# Reshaping an antibody's interface with a WXG100 protein

The starting design is an antibody Fv set against a helical face of a WXG100 family type VII secretion target from Ruminococcus.

Target: MVNKINYDFDLSASVINKLYEISADIEKTTSKRAADDISLLSRGWNSDSAERFIGKYTELVSDFDKISKQIAYEAEEINRISRHMYLIEKEAERLAKEDSQ

Starting design: VH: EVQLVESGGVVVQPGGSLRLSCAASGFKLFLYRMSWVRQAPGKGLEWVSLIGLKEDNKYYADSVKGRFTISRDNSKNSLYLQMSSLRAEDTALYYCASFNFQFFAEDGAALFVWGKGTTVTVSS VL: DIQMTQSPSSLSASVGDRVTITCQASQVTDAFLNWYQQKPGKAPKLLIYDDSHLHTGVPSRFSGSGSGTDFTFTISSLQPEDIATYYCQQLSEYSSTFGPGTKVDIK

Modelled complex:
Amino acid sequence: MVNKINYDFDLSASVINKLYEISADIEKTTSKRAADDISLLSRGWNSDSAERFIGKYTELVSDFDKISKQIAYEAEEINRISRHMYLIEKEAERLAKEDSQ
Amino acid sequence: EVQLVESGGVVVQPGGSLRLSCAASGFKLFLYRMSWVRQAPGKGLEWVSLIGLKEDNKYYADSVKGRFTISRDNSKNSLYLQMSSLRAEDTALYYCASFNFQFFAEDGAALFVWGKGTTVTVSS
Amino acid sequence: DIQMTQSPSSLSASVGDRVTITCQASQVTDAFLNWYQQKPGKAPKLLIYDDSHLHTGVPSRFSGSGSGTDFTFTISSLQPEDIATYYCQQLSEYSSTFGPGTKVDIK
């Protein structure tokens, strides 16, 4: 009886790549847009309300930065699993060839 | 353009300390596993250290364990190597590099980039 | 740390020759193998990643194969611009190890 690994390596690689792209897109949007937005607001709105809004906006941007990093961490974990499963399958193929020789 | 630029290499005495820096441009460091690799004059490449995406994922060659510390500052898009208890055999050109660890990266989207290196000389 | 060996340490061949370099790891590991070209005064350049995948923009005369502990790098038809030192690199989750290098010259 032979169990074979049923792992879709092409799909895994595609998912990993997309997760890294999503992580990068979030970081780029939040880091650049946030700086531009704060600069514009600071020039045109100088009040206690502006300071409170900028403070809350900064907190929101920080939360998205954490989400971006967490997505990258999950992509790395899937990447480790995919590498490990591939190397297992490659070793099984090598051993199967040696047995049939 | 994707670049890594190392700095901080100088002549230093044995037992001394030194911090190397590596500034990345054209890509975001937080997405990549980063390494220091060194090359002594006329010798081959020697891996020194690796940092993963999480700050706690730090790894070192046996020759430098306990003496070198790798770190990164994602807000400055920079990688660092803090070196202490320097020895003559640490004399080398130090490269900052990103290695493709991404499974089946088809178009090199996970970058493999080397800097030009910064020279550390440990001599009396 | 994993130890890597390369053979030969140097070679000299004619333009158009097939060149083969081998790399051996001290044990089977959960790692892929890369191949680099380094010219004097330059940083290394990636040629082959994950054992056998050709990096974008690298000429098709370069190839890699192997698994387990034994890996082979081939230049199918040596060109003058291929004069360099070639390194294998084992890349794992926890470490990286380079082979000692193979210097390739033209006769």
């Amino acid at each position: 009886m032979v169990n074979k690994i049923n792992y879709d390596f092409d799909l895994s690689a595609s998912v990993i790549n997309k997760l890294y792209e999503i992580s990068a897109d979030i970081e780029k949007t939040t880091s650049k847009r946030a700086a531009d937005d704060i600069s514009l607001l600071s020039r045109g709105w100088n009040s206690d309300s502006a300071e409170r809004f900028i403070g809350k906006y900064t907190e929101l941007v920080s939360d998205f930065d954490k989400i971006s990093k967490q997505i990258a961490y999950e992509a790395e974990e899937i990447n480790r699993i995919s590498r490990h499963m591939y190397l297992i399958e490659k070793e099984a193929e090598r051993l199967a060839k040696e047995d049939s020789q | 353009e994707v670049q890594l630029v190392e700095s901080g290499g100088v002549v230093v005495q044995p037992g001394g300390s030194l911090r190397l820096s590596c500034a990345a441009s054209g890509f975001k460091l937080f997405l990549y596993r980063m390494s220091w690799v060194r090359q002594a004059p006329g010798k081959g490449l020697e891996w020194v250290s690796l940092i993963g995406l999480k700050e706690d994922n730090k790894y070192y060659a046996d020759s430098v364990k306990g003496r070198f510390t790798i770190s990164r500052d994602n807000s400055k898009n920079s990688l660092y190597l803090q070196m202490s208890s320097l020895r003559a055999e640490d004399t080398a050109l130090y490269y900052c590099a990103s290695f493709n660890f991404q499974f089946f990266a088809e178009d090199g989207a996970a970058l493999f980039v080397w800097g030009k290196g910064t020279t550390v000389t440990v001599s009396s | 740390d994993i130890q890597m060996t390369q053979s030969p340490s140097s070679l000299s061949a004619s333009v158009g020759d097939r060149v083969t370099i081998t790399c051996q790891a001290s044990q089977v590991t959960d790692a892929f193998l890369n191949w680099y070209q380094q010219k004097p005064g330059k940083a290394p350049k990636l040629l082959i990643y994950d054992d056998s995948h050709l990096h974008t923009g690298v000429p098709s005369r370069f190839s890699g194969s192997g698994s387990g502990t034994d890996f082979t790098f081939t230049i199918s038809s040596l060109q003058p611009e291929d004069i360099a030192t070639y390194y294998c690199q084992q890349l794992s989750e926890y470490s990286s190890t380079f082979g000692p290098g193979t210097k390739v010259d033209i006769k």

Numbering is sequential along each chain. Antibody residues are marked heavy or light, and unmarked ones are the target's.

Heavy CDR-H1 lies by A24 and E27, and CDR-H2 covers A72, Y73 and E76. CDR-H3 reaches F9 and the stretch from N79 to Y86. The light chain rests on R83, Y86 and L87, with salt bridges to R80 and K90.

All structures and outcomes here are computed by a model, and none is measured. Each trial alters the template, the best design so far.

## Heavy K28→N and F30→S

Problem: Both residues lie against E27, and heavy K28 forms a salt bridge with it. Can smaller polar residues substitute?

Solution: Predicted binding is greatly reduced. Heavy N28 hydrogen-bonds to E27, while heavy S30 only grazes K69. Losing charge pairing and aromatic bulk together probably explains the drop.

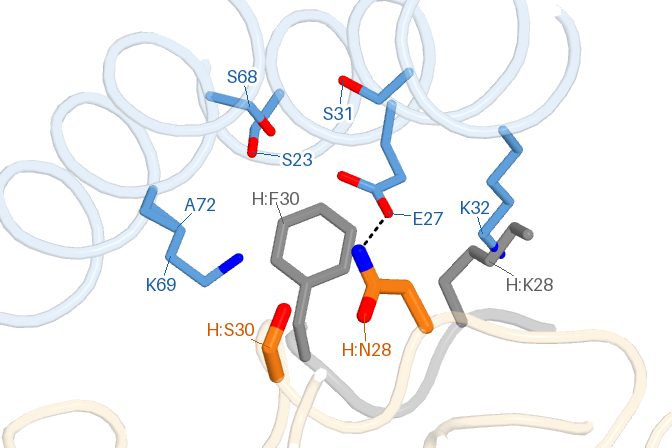
Heavy K28→N and F30→S near E27 and K69, with old side chains gray, new ones orange and target residues blue. In every panel, a dashed line is a polar contact in that particular model; the description keeps to bonds found in a majority of the models.

## Heavy F30→L and light A31→M

Problem: Heavy F30 rests on E27, and light A31 brushes L87. Do flexible hydrophobic side chains fit?

Solution: Computed binding goes down sharply. The model finds no reliable pose, so contacts cannot explain why.

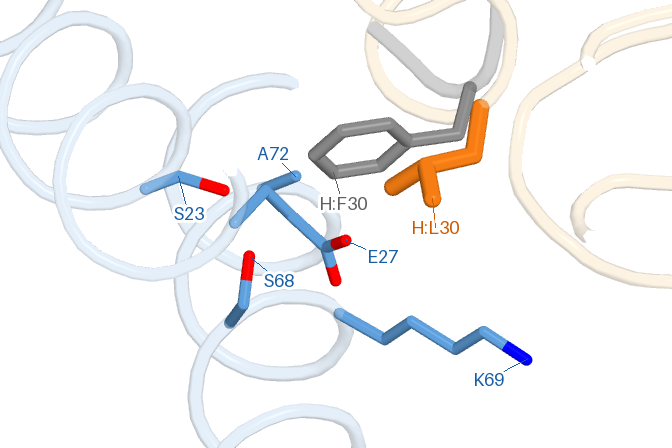
Heavy F30→L near E27, K69 and A72.

## Heavy K54→L and F103→D

Problem: Heavy K54 leans on Y73. Heavy F103 contacts F9, S82, R83 and Y86, and its backbone bonds to N79. What if one loses a charge and the other gains one?

Solution: The predicted effect is strongly negative, and placement becomes uncertain. Burying aspartate beside aromatic rings may be costly, though either swap could be responsible.

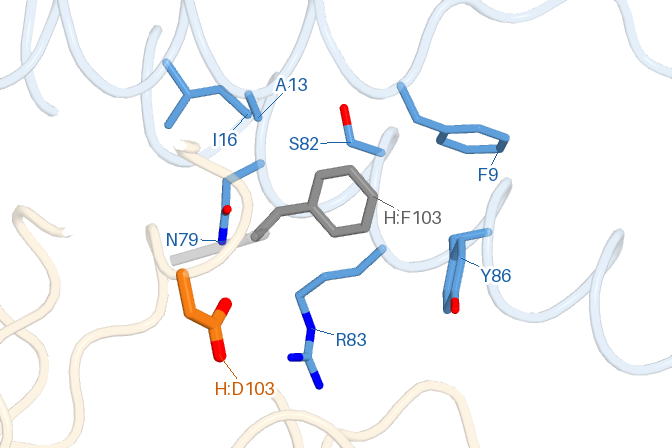
Heavy F103→D laid onto the template's pose, near F9, R83 and Y86.

## Heavy L53→S and light S92→D

Problem: Heavy L53 covers A72, Y73 and E76, while light S92 has no stable contact. Does added polarity suit them?

Solution: Predicted binding falls steeply. Serine hardly reaches those three residues, aspartate finds no partner, and heavy R33 loses its bridge to E76. Thinner packing may contribute.

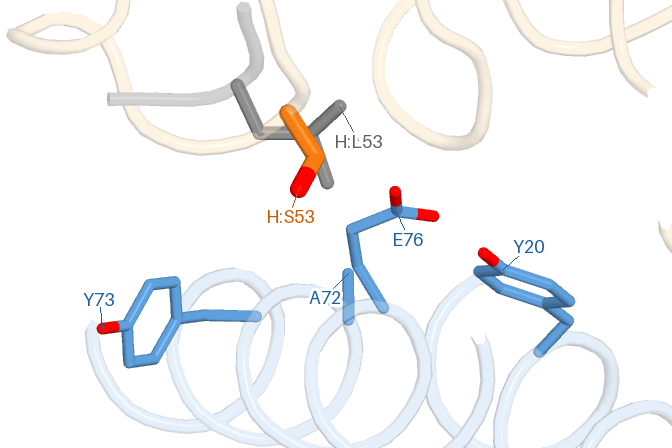
Heavy L53→S near A72, Y73 and E76.

## Heavy K58→I and Q102→F

Problem: Heavy K58 makes no lasting contact, and heavy Q102 lies against I16 and Y20. Would hydrophobic replacements help?

Solution: The pair is predicted to weaken binding. Isoleucine stays uninvolved, and the new ring meets Y20 and N79 but misses I16. Heavy F104 leaves Y86, suggesting a disturbed loop.

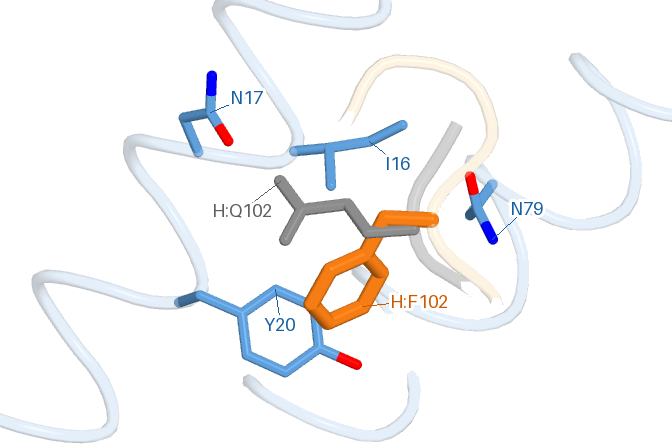
Heavy Q102→F near I16, Y20 and N79.

## Heavy L53→I and K54→G

Problem: These CDR-H2 neighbors both touch Y73. Can the loop take a leucine isomer and a glycine?

Solution: Computed binding drops heavily, with no dependable pose. Glycine removes a side chain from Y73 and may loosen the loop, but isoleucine's different branching could also matter.

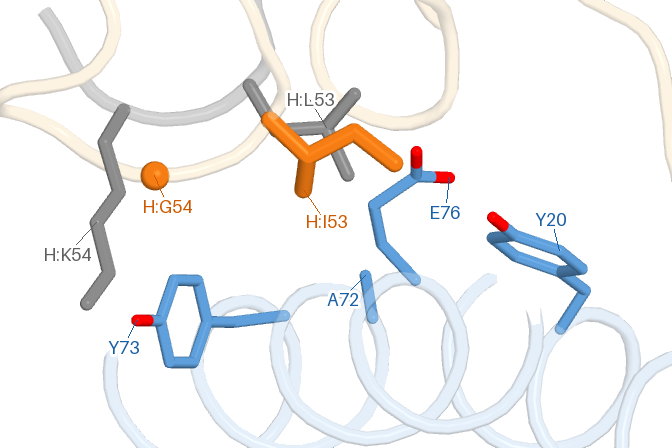
Heavy L53→I and K54→G near Y73 and E76.

## Light A31→M and S92→E

Problem: Light A31 skims L87, and light S92 has no regular partner. Does extra reach matter?

Solution: Predicted binding is essentially unchanged, so the template stays. Methionine only brushes L87, and glutamate only brushes R83. Tolerance of methionine here points to heavy F30→L as the likelier cause of the earlier loss.

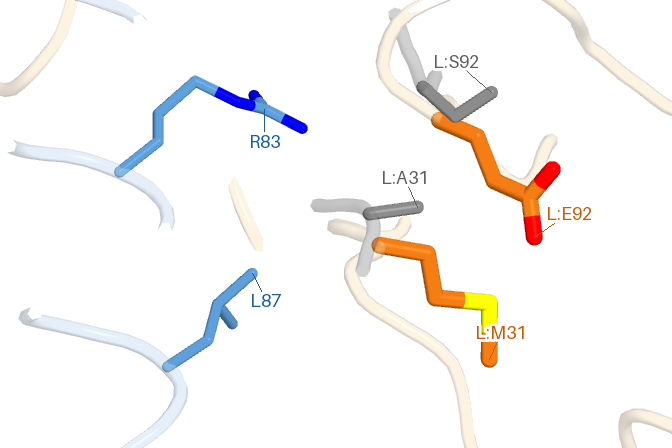
Light A31→M and S92→E near R83 and L87.

## Heavy F103→W and light D50→S

Problem: Heavy F103 sits among F9, S82, R83 and Y86, and light D50 grazes R83. How do a larger ring and a neutral residue fare?

Solution: Predicted binding is reduced. Tryptophan keeps those neighbors but loses the backbone bond to N79, and heavy F104 leaves Y86. Serine just skims Y86. The larger ring may crowd the loop.

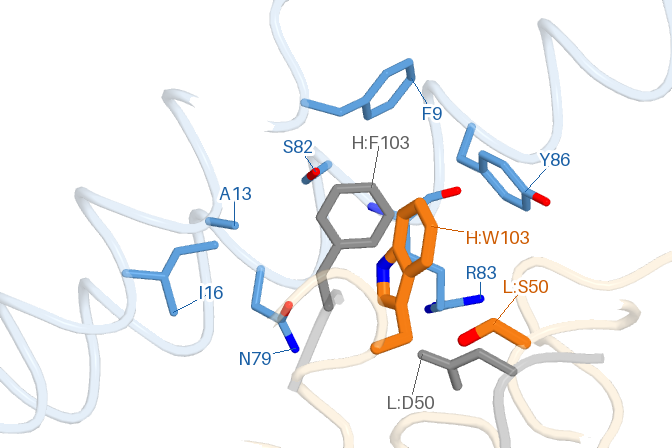
Heavy F103→W and light D50→S near F9, R83 and Y86.

## Heavy R33→H and L53→N

Problem: Heavy R33 pairs with E76, though close to positively charged R80. Heavy L53 covers A72, Y73 and E76. Could hydrogen bonds serve instead?

Solution: The predicted effect is negative. Both newcomers hydrogen-bond to E76, which apparently does not repay the lost salt bridge and hydrophobic cover.

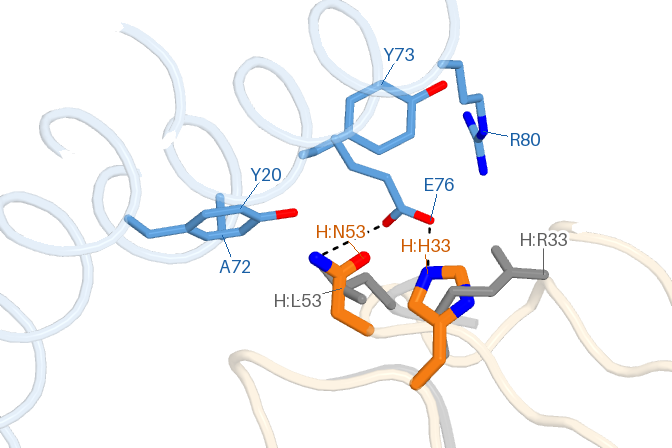
Heavy R33→H and L53→N near Y73, E76 and R80.

## Heavy F103→V and light F32→D

Problem: Both rings press on R83 and Y86, and light F32 also meets L87. Can smaller residues take over?

Solution: Computed binding goes far down, and no pose is trustworthy. Removing both rings may leave this patch too bare, but their separate effects are unresolved.

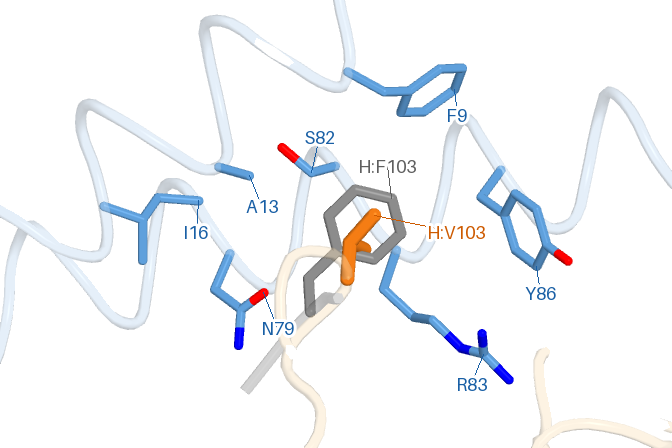
Heavy F103→V near F9, R83 and Y86.

## Heavy L53→T and N57→G

Problem: Heavy L53 spans A72, Y73 and E76, while heavy N57 skims R80. What does trimming both do?

Solution: Predicted binding holds about level, and the template stays. The pose shifts: threonine keeps Y73, glycine makes no steady contact, and heavy R33 loses its E76 bridge. New contacts, including a heavy F101 backbone bond to R83, may compensate.

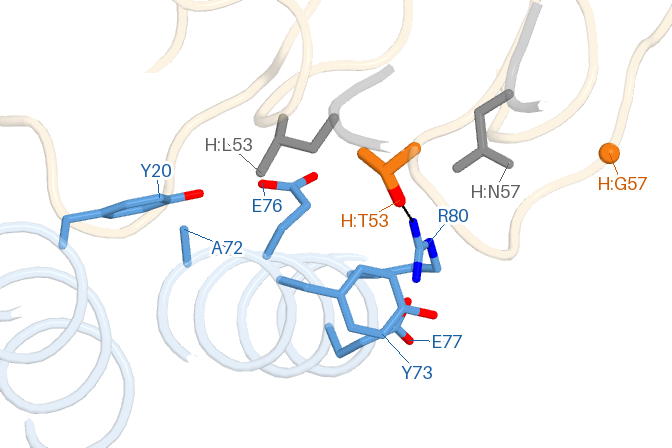
Heavy L53→T and N57→G near Y73, E76 and R80.

## Heavy L31→H and light F32→L

Problem: Heavy L31 touches A24, and light F32 rests on R83, Y86 and L87. What if one gains a ring and the other loses one?

Solution: Computed binding goes down. Histidine adds S23 and leucine keeps all three neighbors, but heavy K28 loses its bridge to E27. That loss or a poorer leucine fit could be responsible.

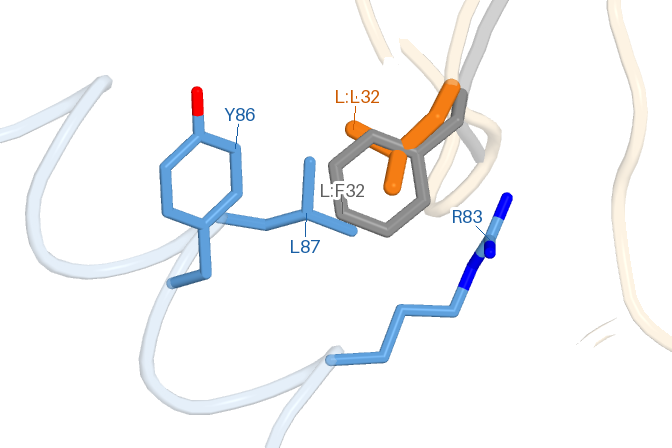
Light F32→L near R83, Y86 and L87.

## Light F32→W and S92→D

Problem: Light F32 covers R83, Y86 and L87, while light S92 lacks a steady contact. Is there room for tryptophan and an acid?

Solution: These swaps are predicted to weaken binding. Tryptophan retains only R83, and aspartate stays unpaired. The pose moves and heavy F103 loses F9, S82 and N79, perhaps because the larger ring displaces it.

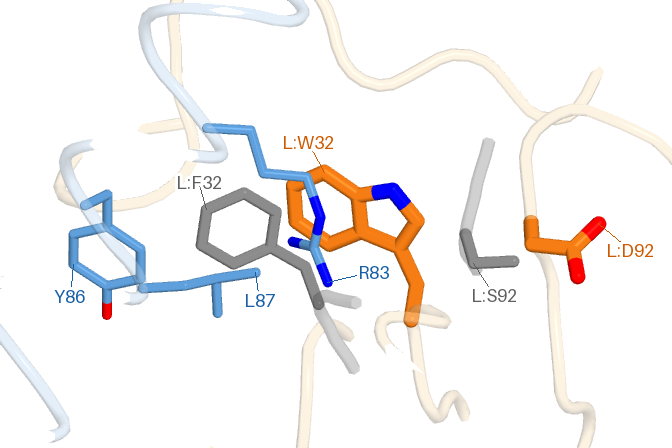
Light F32→W and S92→D near R83, Y86 and L87.

## Light F32→E and L91→G

Problem: Light F32 lies on R83, Y86 and L87, and light L91 grazes R83. Could glutamate exploit that arginine, with glycine nearby?

Solution: Predicted binding is much reduced, and the pose is unresolved. Every variant lacking light F32 has fared worse, suggesting its shape matters, though each carried a second swap.

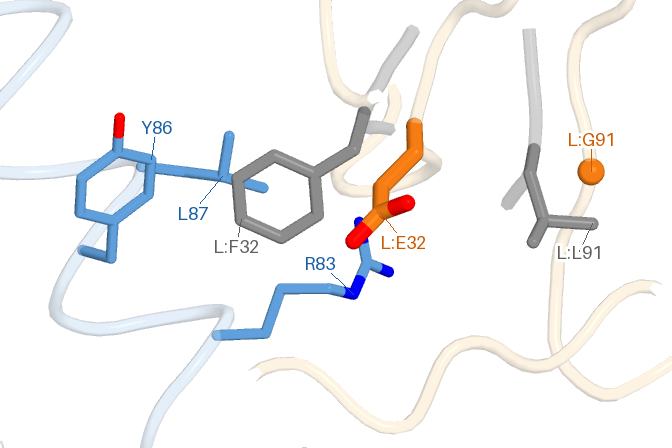
Light F32→E and L91→G near R83, Y86 and L87.

## Heavy L31→F and light D50→Y

Problem: Heavy L31 contacts A24, and light D50 brushes R83. What do two more rings bring?

Solution: The predicted effect is roughly neutral, so neither is kept. Phenylalanine spreads over Y20, S23, A24 and A72, while tyrosine skims R83, Y86 and K90. Losses elsewhere, including heavy F101's backbone bond to N79, may cancel the gains.

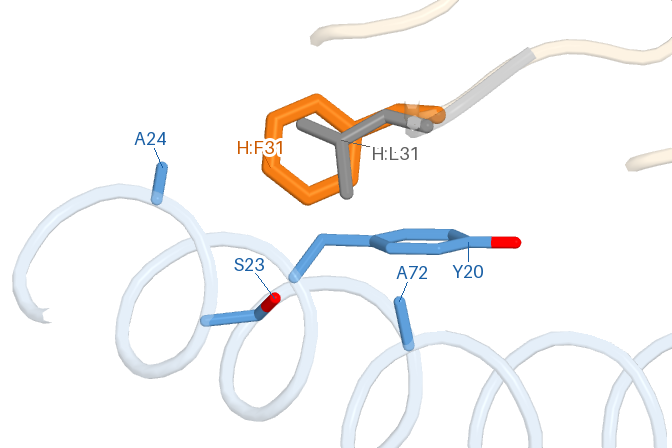
Heavy L31→F near Y20, S23, A24 and A72.

## Heavy L53→R and N57→W

Problem: Heavy L53 sits on A72, Y73 and acidic E76, and heavy N57 grazes R80. Do a positive charge and a big ring fit?

Solution: Predicted binding is reduced. Arginine leaves A72 but bridges to E76 and hydrogen-bonds to Y20, while tryptophan merely brushes E76. These plausible contacts do not explain the decline.

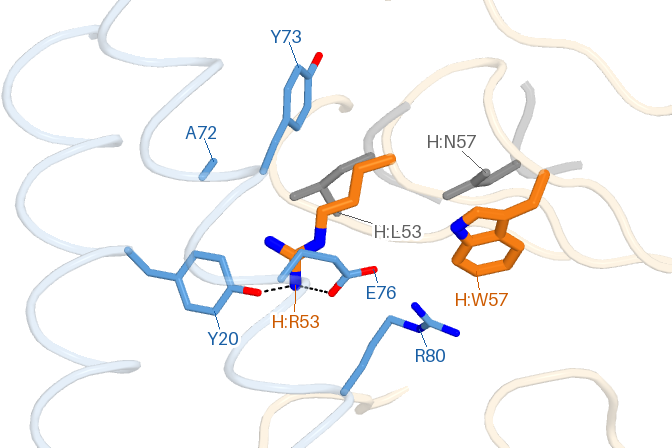
Heavy L53→R and N57→W near Y20, Y73 and E76.

## Heavy K54→R and F103→V

Problem: Heavy K54 touches Y73, and heavy F103 contacts F9, N79, S82, R83 and Y86. How does arginine combine with valine?

Solution: Predicted binding is improved, and both swaps enter the template. Arginine stays on Y73. Valine gives up F9 but keeps the rest, and heavy F101 gains a backbone bond to R83. A smaller side chain may let the loop settle, though neither swap is isolated. Valine's earlier poor showing now points toward its partner, light F32→D.

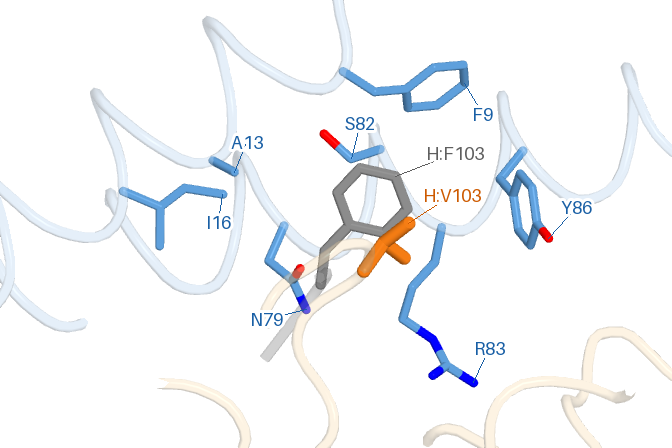
Heavy F103→V near N79, S82, R83 and Y86.

## Heavy G52→L and light S92→L

Problem: In the new template, heavy G52 has no stable contact and light S92 grazes R83. What do leucines do here?

Solution: Computed binding goes up, and both are carried forward. Neither leucine steadily touches the target, so direct contacts offer no explanation. They might support their loops.

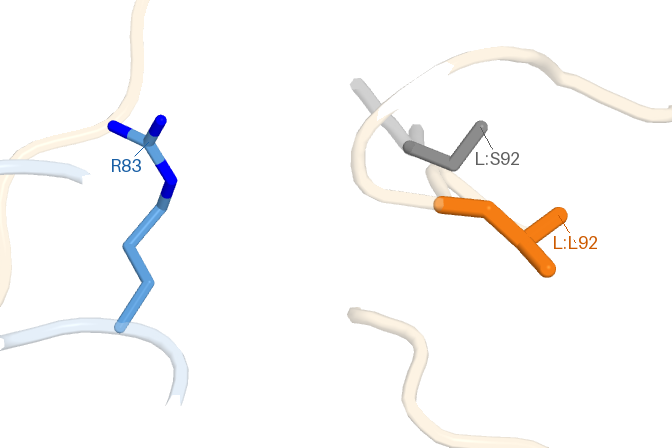
Light S92→L near R83.

## What the target wants

The best design carries heavy G52→L, K54→R and F103→V, plus light S92→L. Its predicted binding is far better than the start's, with moderate confidence in the interface.

Final design: VH: EVQLVESGGVVVQPGGSLRLSCAASGFKLFLYRMSWVRQAPGKGLEWVSLILLREDNKYYADSVKGRFTISRDNSKNSLYLQMSSLRAEDTALYYCASFNFQVFAEDGAALFVWGKGTTVTVSS VL: DIQMTQSPSSLSASVGDRVTITCQASQVTDAFLNWYQQKPGKAPKLLIYDDSHLHTGVPSRFSGSGSGTDFTFTISSLQPEDIATYYCQQLLEYSSTFGPGTKVDIK

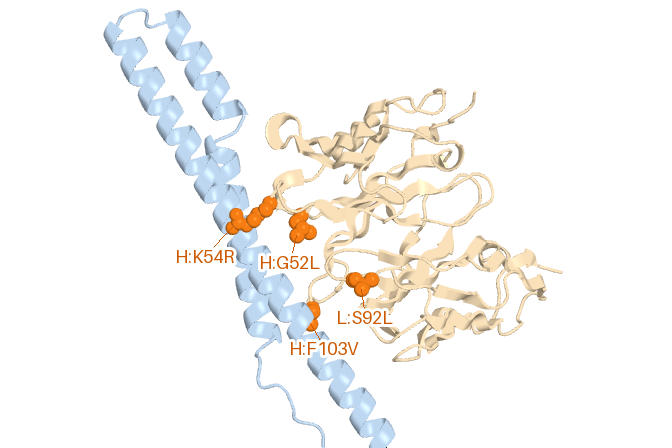
The final complex, with the target pale blue, the binder pale orange and changed side chains as orange spheres.

The predictions favor hydrophobic cover over F9, R83, Y86 and L87, shared among light F32, heavy F104 and a compact valine at heavy 103. At E27, K69 and A72, they favor keeping heavy F30. Over Y73, they favor leucine at heavy 53 beside a long basic residue at heavy 54. Heavy Q102 supplies hydrogen bonds to N17 and the backbone of A13.

Opposite charges complete the modelled interface: heavy K28 with E27, heavy R33 with E76, light D50 and D51 with K90, and light E93 with R83.

The predictions disfavor acids or tryptophan at light 32 and heavy 103, and removing the side chain at heavy 54. Extra contacts alone do not guarantee better predicted binding. Since every trial pairs two swaps, preferences at single positions remain inferences.